Interviewer: The target is an SDR family NAD(P)-dependent oxidoreductase from Eubacteriales.

Target sequence: MKYALVTGATSGLGKEIAKRVAESGWYVFACGRNERSLEELRKTTYVHPLCVDVTKQESIDAAFEEVSGVTDKLDAIINFSGVQQMASLVEGNIDIVSDMLEVNLMGMVRMNKTFFPLIKNANGRIINCSSECGWMTPQPFNGPYTLSKYAVEAYNDSLRRELMFVDVPVIKIQPGSFKTAMHGTTAKSFDRLSNSTTMYNDVLEKMKFMMDIELKMANDPKYLVDAVMKALQSNNPKQKYRVKNSPILGFVEIWHPEIVDTTYKKVLSSKLVGEVINKVKDKIDK

Starting minibinder: MTEEDLRKLAAYRKRLRELRVQFLAAVAENSPAGLKKVEKFADQMEATMLKMIPTSDDIAELENLVFIYTDMQFNLPGARYNN

Structure prediction before any mutation:
């Protein structure tokens, strides 16, 4: 019997991953905070729900004790806990930056460190969820998320190089935009930012409009779940799996920063985008 | 909308599709001659889209114009930078 632990398993992509891993014949510890979602997951054969807050070491320690009561080894850990909130880096509550780092980075660090003895016993592997935002040029108003995912990239690659000396693979997954339950959280964070800003009203209106369009065009979760299964089941996994990353944003990475800045300013100050927004508002208000 | 307005909008849609094909092909040339074409087609695309906005009643189409515009703007610096 192979054993896996999945964080962020009560919602969205993490839930689909936990189910697919269990369907492939693994015993899965599905971690999350939502009790109703955890109880629903228990109905799936070989899924063991765990209530875990990745920002609290004591919650993780309790989960470790429960896992250790079932198995002395963990063949894989799949870190998929994450949050995304849009914010200004100079207006509003700065705690959004540290809070996002706690979930997206430190939660992953705590989970990997605490469970490592079991992973080593299995000669298992670590799979960390990054993002296209972790390696692409930062976007305005996505600063806290980008900071957290840049940190995950550095952490992942440092850990990979450390653990190669003990033959534990560390794999990062770099998802693009996928249809998830995160739409509500991201939309709420944009609303808070738009309602509280004194400097960015016009720019944020355009940014929100473009973000809403991008979310409508978000990819099918199946592509991401398939990539995670390849990372899990391959005898010789790749160091990274890029999944439906934006081709244009990847191309932007080689540009001089002033060119990137000018392009964002042109787009977010565009007369054309402003006219579309006004036309759409007039249409909806009728 | 008059029949004339419908004909104009249909013409703008066709023009934009043709211009976008030409724009992307010019970007792919990656040459000094291609760069001049890229800038010309981008200007013509923007002008065409601006004429479509007051005429179109289709929200999905209007949203797609923003997508096309953004994609166009992010392709322009790449062509200039490489040449």
């Amino acid at each position: 019997m192979k054993y896996a632990l999945v964080t962020g398993a009560t919602s969205g992509l993490g839930k689909e991953i936990a189910k697919r891993v269990a369907e492939s014949g693994w015993y899965v510890f599905a971690c999350g905070r939502n009790e109703r979602s955890l109880e629903e997951l228990r109905k799936t054969t070989y899924v063991h729900p765990l209530c875990v807050d990745v920002t609290k070491q004591e919650s993780i320690d309790a989960a470790f004790e429960e896992v250790s009561g079932v198995t002395d080894k963990l063949d894989a850990i799949i870190n998929f806990s994450g949050v995304q909130q849009m914010a200004s880096l100079v207006e509003g509550n700065i705690d959004i930056v540290s809070d996002m780092l706690e979930v997206n980075l430190m939660g992953m660090v705590r989970m990997n460190k605490t469970f490592f003895p079991l992973i080593k016993n299995a000669n298992g592997r670590i799979i960390n969820c990054s993002s296209e935002c972790g390696w692409m040029t930062p976007q305005p108003f996505n600063g806290p998320y980008t900071l957290s995912k840049y940190a995950v990239e550095a952490y992942n690659d440092s850990l990979r190089r450390e653990l190669m000396f003990v033959d534990v693979p560390v794999i990062k997954i770099q998802p693009g935009s996928f249809k998830t339950a995160m739409h509500g959280t991201t939309a709420k964070s944009f609303d808070r930012l738009s309602n509280s800003t004194t400097m960015y009203n016009d720019v944020l209106e355009k940014m929100k409009f473009m973000m809403d369009i991008e979310l409508k065009m978000a990819n099918d979760p199946k592509y991401l779940v398939d990539a995670v299964m390849k990372a899990l089941q391959s005898n010789n996994p790749k160091q990274k799996y890029r999944v439906k990353n934006s081709p244009i944003l990847g191309f932007v990475e080689i540009w001089h920063p002033e060119i990137v800045d000018t392009t964002y300013k042109k787009v977010l100050s565009s007369k054309l985008v402003g006219e579309v927004i006004n036309k759409v508002k007039d249409k909806i208000d009728k | 909308m008059t029949e004339e307005d419908l004909r104009k909008l249909a013409a703008y849609r066709k023009r934009l599709r043709e211009l976008r094909v030409q724009f992307l092909a010019a970007v792919a040339e990656n040459s000094p001659a291609g760069l001049k074409k890229v800038e010309k087609f981008a200007d013509q695309m923007e002008a065409t889209m601006l004429k479509m906005i007051p005429t179109s009643d289709d929200i999905a189409e209007l949203e797609n114009l923003v997508f096309i515009y953004t994609d166009m703007q992010f392709n322009l610096p790449g062509a200039r930078y490489n040449n």

Designer: All structures and binding effects here are computed predictions, not measurements.

Interviewer: Consider binder mutations M49L, P54A and N75Q. M49 rests on target L272, P54's backbone hydrogen-bonds to target K279, and N75 grazes target I248. Do they raise, lower or preserve predicted binding?

Designer: They lower it sharply. No reliable pose emerges, so the contacts cannot say which mutation matters.

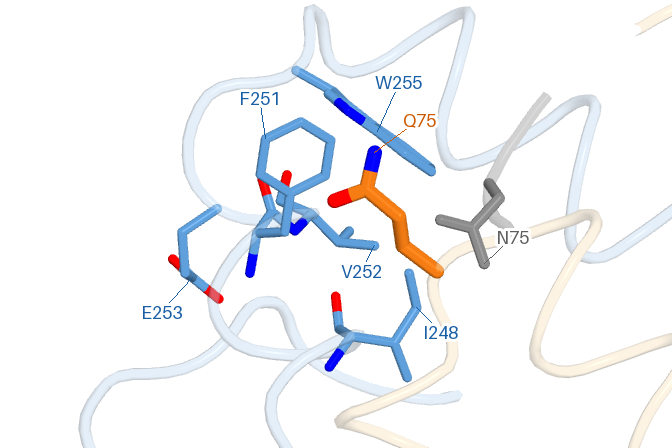
N75Q overlaid on the earlier pose near target I248 and W255, with the old side chain gray, the new orange and target residues blue. Dashes in these pictures mark polar contacts in a single prediction; the discussion ignores those that don't recur across predictions.

Interviewer: Binder E46 brushes target L272, while F74 nestles among target I248, V252, W255, T263 and Y264. How does E46M with F74E fare against the incumbent, our best so far?

Designer: Far worse in the prediction, with no dependable placement. Burying a carboxylate in that largely hydrophobic patch is the likely cost, though neither mutation is isolated.

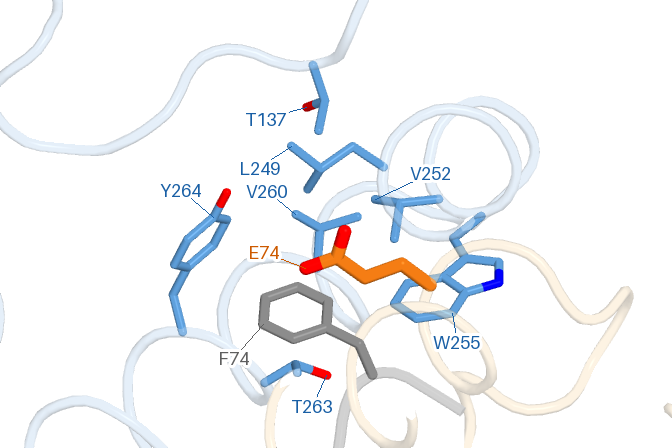
F74E overlaid on the earlier pose near target V252, W255 and Y264.

Interviewer: Binder P77 lies against target W255 and I259, and G78 just reaches target F251 and W255. Do P77T and G78A strengthen or weaken the modelled complex?

Designer: They strengthen it, and both carry forward. T77 meets target I259 and T262, while A78 covers target W255 and I259. Replacing proline and glycine may steady the helix, and alanine adds a methyl for packing.

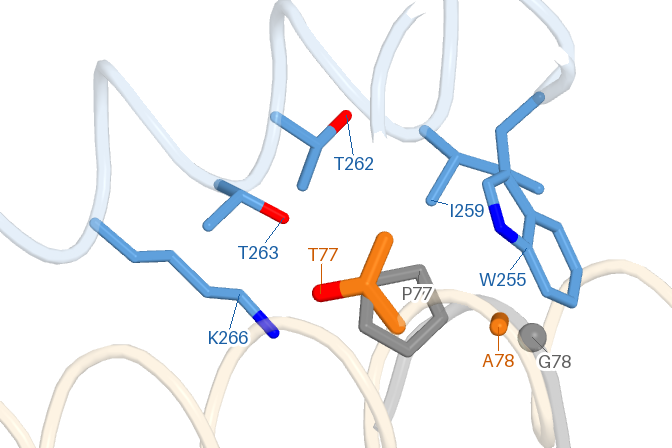
P77T and G78A near target W255, I259 and T262, with the old binder overlaid on the new pose.

Interviewer: Binder L62 touches target K279 and V280, and F74 now touches target W255, I259 and T263. With L62V and F74L, is predicted binding tighter or looser?

Designer: Neither, so the incumbent stays. V62 meets target V276 and K279, and L74 meets target F251, W255 and T263. Smaller hydrophobic side chains apparently suffice here.

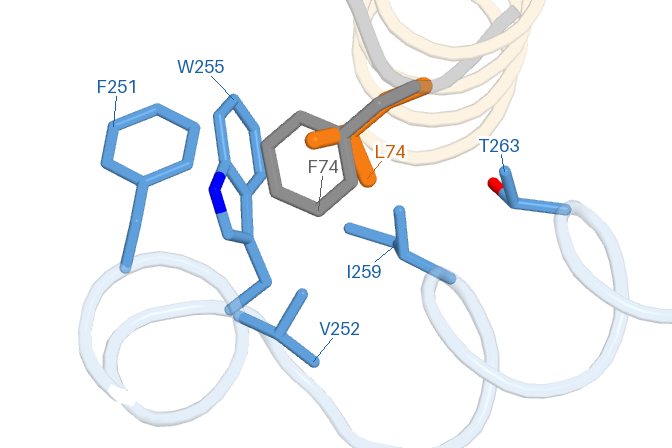
F74L beside target F251, W255 and T263.

Interviewer: Binder V66 contacts target M210 and V276, T70 contacts target V267, and Y81 lies along target H256, E258 and I259, hydrogen-bonding to the histidine. Gain, loss or no change from V66Q, T70N and Y81D?

Designer: A large predicted loss, leaving the pose uncertain. All three increase polarity beside hydrophobic target residues, which probably undermines packing.

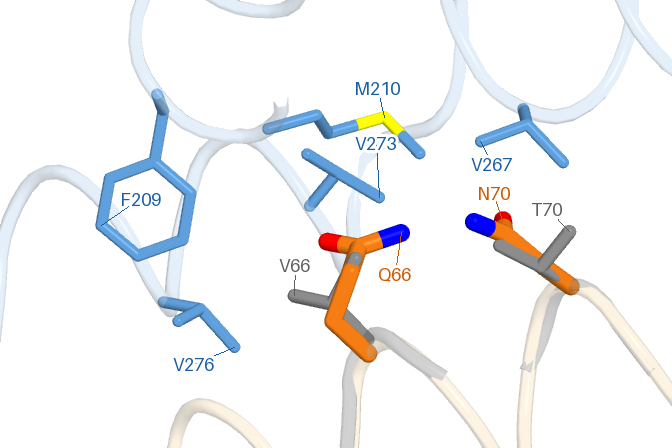
V66Q and T70N overlaid on the earlier pose near target M210, V267 and V276.

Interviewer: Binder L50 sits on target L272, T70 on target V267, and A78 on target W255 and I259. Is the L50Y, T70S, A78P variant worth synthesizing for tighter binding?

Designer: No, it is predicted to bind far worse, with no convincing pose. Proline may disrupt the helix, though tyrosine's bulk or the methyl lost at 70 could contribute.

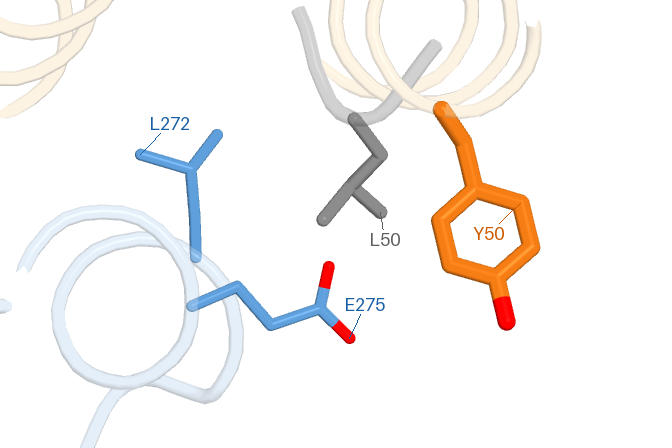
L50Y overlaid on the earlier pose near target L272 and E275.

Interviewer: Consider M49Q, I59V and F74L. Binder M49 touches target L272, I59 touches target K283, and F74 occupies the target's W255 patch. What happens to predicted binding?

Designer: It drops steeply, and the placement is unresolved. F74L is tolerated alongside L62V, so suspicion falls on polar Q49, shorter V59 or the combination.

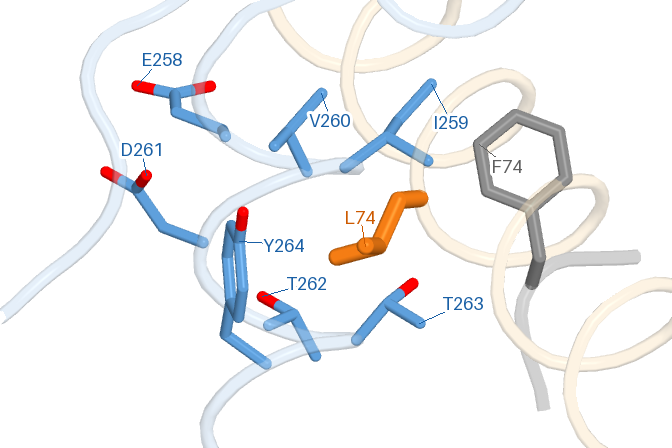
F74L overlaid on the earlier pose near target I259, V260 and T263.

Interviewer: Binder E63 contacts target I213 and forms a salt bridge with target K216, while E46 and L76 skim target L272 and K266 respectively. How do E46A, E63K and L76T fare?

Designer: Far worse, by prediction, without a trustworthy pose. The charge reversal plausibly turns attraction to target K216 into repulsion, although the other mutations may share the blame.

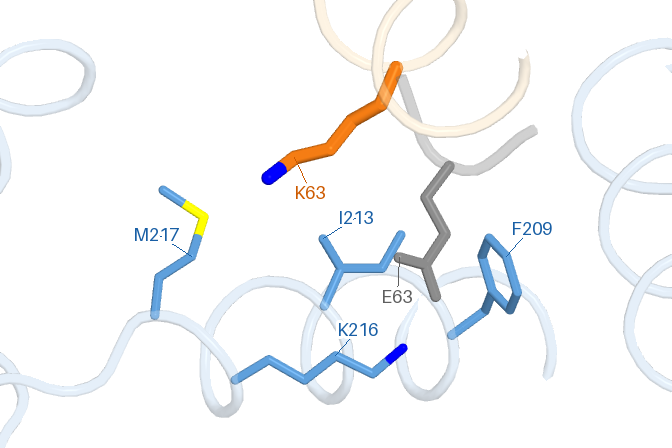
E63K overlaid on the earlier pose near target I213 and K216.

Interviewer: Binder L50 leans on target L272, and I53 on target E275, V276 and K279. Do L50M and I53R strengthen or weaken the complex?

Designer: Neither, as modelled, so they are dropped. M50 keeps target L272, and R53 forms a salt bridge with target E275 while still touching V276. Exposed ion pairs often add little, since water competes for them.

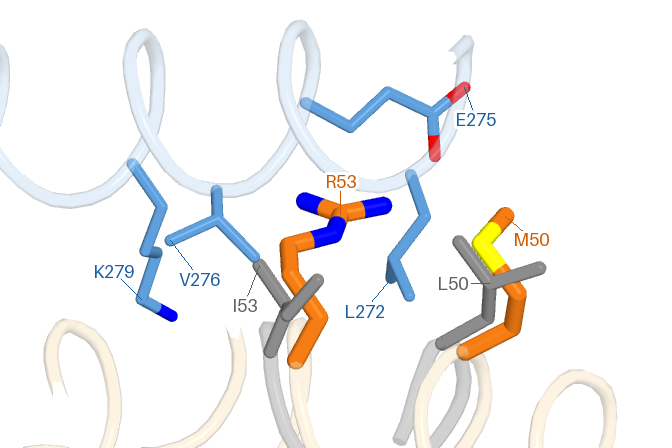
I53R and L50M beside target L272, E275 and V276.

Interviewer: Binder L50 meets target L272, L62 meets target K279 and V280, and E63 meets target I213 and K216. Does the L50V, L62P, E63W variant bind more tightly or more loosely?

Designer: More loosely, the prediction says. V50 retains target L272, P62 shifts to target V276, and W63 spreads over target F209, M210, I213 and V280. A helical proline and the lost bridge to target K216 may outweigh that extra packing.

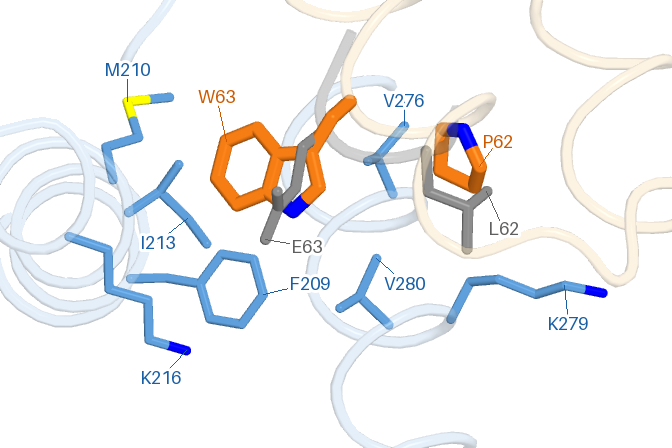
E63W and L62P near target F209, I213, K216 and V276.

Interviewer: Binder R20 and F41 make no lasting target contact, and T70 touches target V267. Gain, loss or no change from R20M, F41Y and T70I?

Designer: A predicted gain, and all three join the incumbent. I70 spans target M210 and V267, a hydrophobic pair that should suit isoleucine better than threonine. Binder F67, F74 and N75 also pick up target I248, V260 and W255 respectively. The other two mutations could help through the fold.

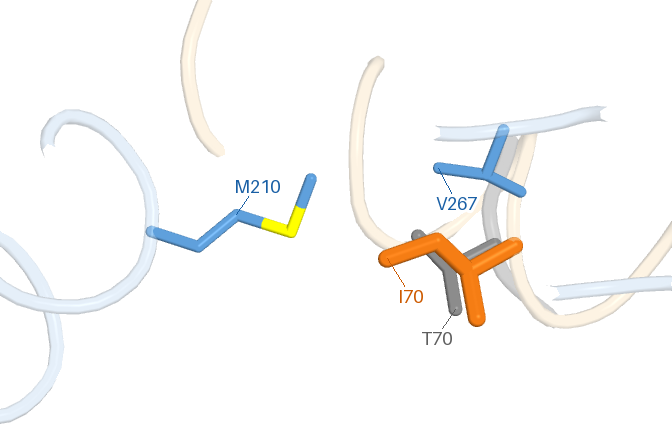
T70I beside target M210 and V267.

Interviewer: Binder L62 rests on target K279 and V280, and Y69 on target V267, S270, L272 and V273. Is L62K with Y69H worth making for tighter binding?

Designer: No, it is expected to bind worse. H69 hydrogen-bonds to target S270 but loses both valines, and K62 keeps only target K279, a like charge. Reduced hydrophobic packing is a likely cause.

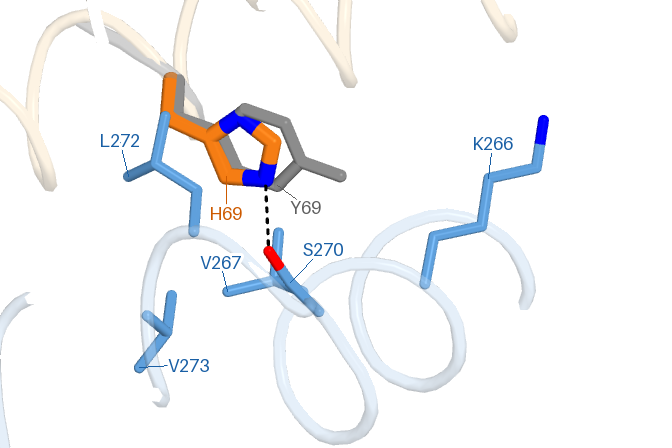
Y69H among target V267, S270, L272 and V273.

Interviewer: Consider E46M and A78N. Binder E46 grazes target L272, and A78 covers target W255 and I259. Do they raise, lower or preserve predicted binding?

Designer: They preserve it, and the incumbent stands. M46 settles against target L272, and N78 keeps alanine's partners. Tolerance of E46M here points toward F74E as the problem in the second round.

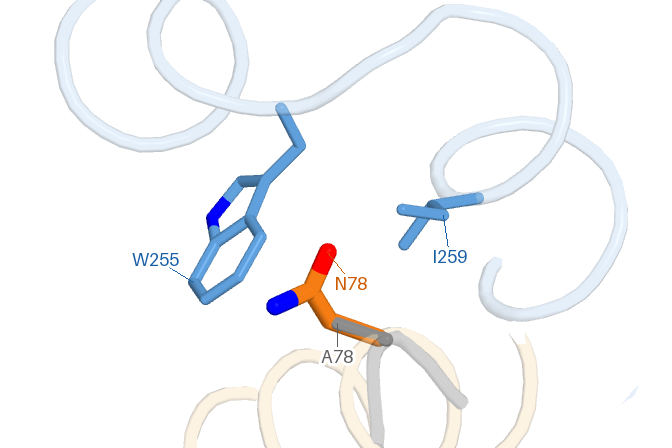
A78N beside target W255 and I259.

Interviewer: Binder L50 touches target L272, F67 touches target I213 and I248, and N75 touches target W255. How do L50E, F67P and N75Q fare?

Designer: About equally in the prediction, so none is kept. E50 stays on target L272, close to the like-charged E275, Q75 stays on target W255, and P67 loses steady contact. The contacts don't explain why this, with a helical proline, costs so little.

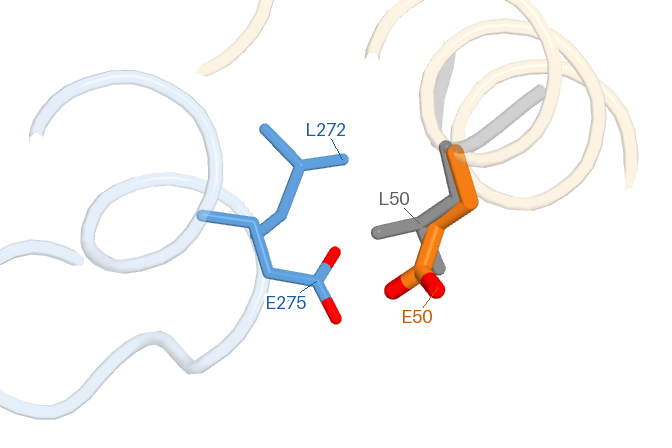
L50E beside target L272 and E275.

Interviewer: Binder P54's backbone bonds to target K279, L62 contacts target K279 and V280, and R80 sits near the similarly charged target K266. Do P54E, L62V and R80E strengthen or weaken the modelled complex?

Designer: They weaken it, although E80 forms a salt bridge with target K266, E54 keeps the backbone bond, and V62 meets target V276 and K279. L62V is tolerated in an earlier round, so losing proline's rigidity may matter, but the cause is unclear.

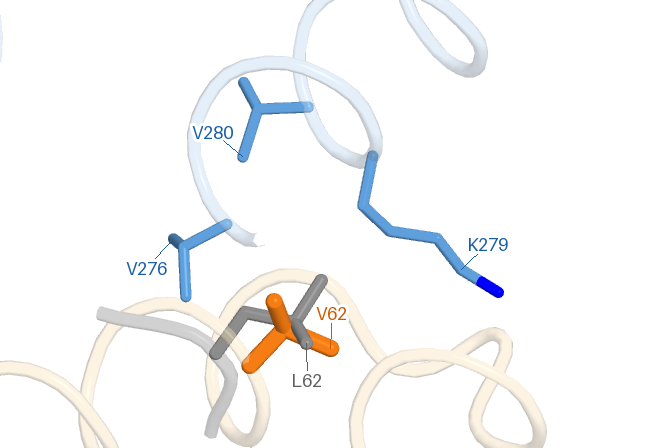
L62V beside target V276, K279 and V280.

Interviewer: Binder I53 lies against target E275, V276 and K279, while Y81 touches and hydrogen-bonds to target T262. With I53Q and Y81N, is predicted binding tighter or looser?

Designer: Much looser, with no credible pose. Swapping these side chains for amides probably weakens packing at both ends of the interface.

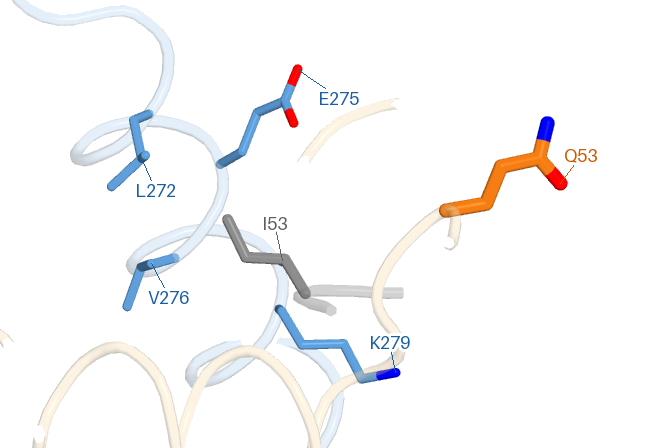
I53Q overlaid on the earlier pose near target E275, V276 and K279.

Interviewer: Which design is best overall?

Designer: The one carrying R20M, F41Y, T70I, P77T and G78A. It is predicted to bind far better than the start, and its interface is modelled with confidence.

Final sequence: MTEEDLRKLAAYRKRLRELMVQFLAAVAENSPAGLKKVEKYADQMEATMLKMIPTSDDIAELENLVFIYIDMQFNLTAARYNN

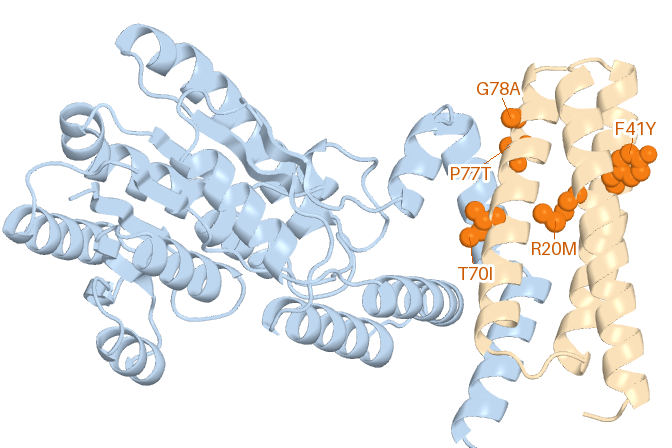
The final complex, with the target pale blue, the binder pale orange and the mutated side chains as orange spheres.

Interviewer: What does this target want from a binder?

Designer: The predictions favor a hydrophobic helical face laid along the target's C-terminal helices. On the binder, that means isoleucine at 70 against target M210 and V267, tyrosine at 69 reaching target V267 and V273, and phenylalanine or perhaps leucine at 74 beside target W255. Threonine and alanine at 77 and 78 together do better than proline and glycine.

They also favor keeping binder 49, 53, 62 and 66 nonpolar along target L272, V276 and V280, with glutamate at 63 facing target K216 and tyrosine at 81. These preferences are inferred from combined mutations. The predictions argue against charges or amides at the central packing positions, lysine at 63, and proline at 62 or 78, and an added salt bridge does not guarantee a gain.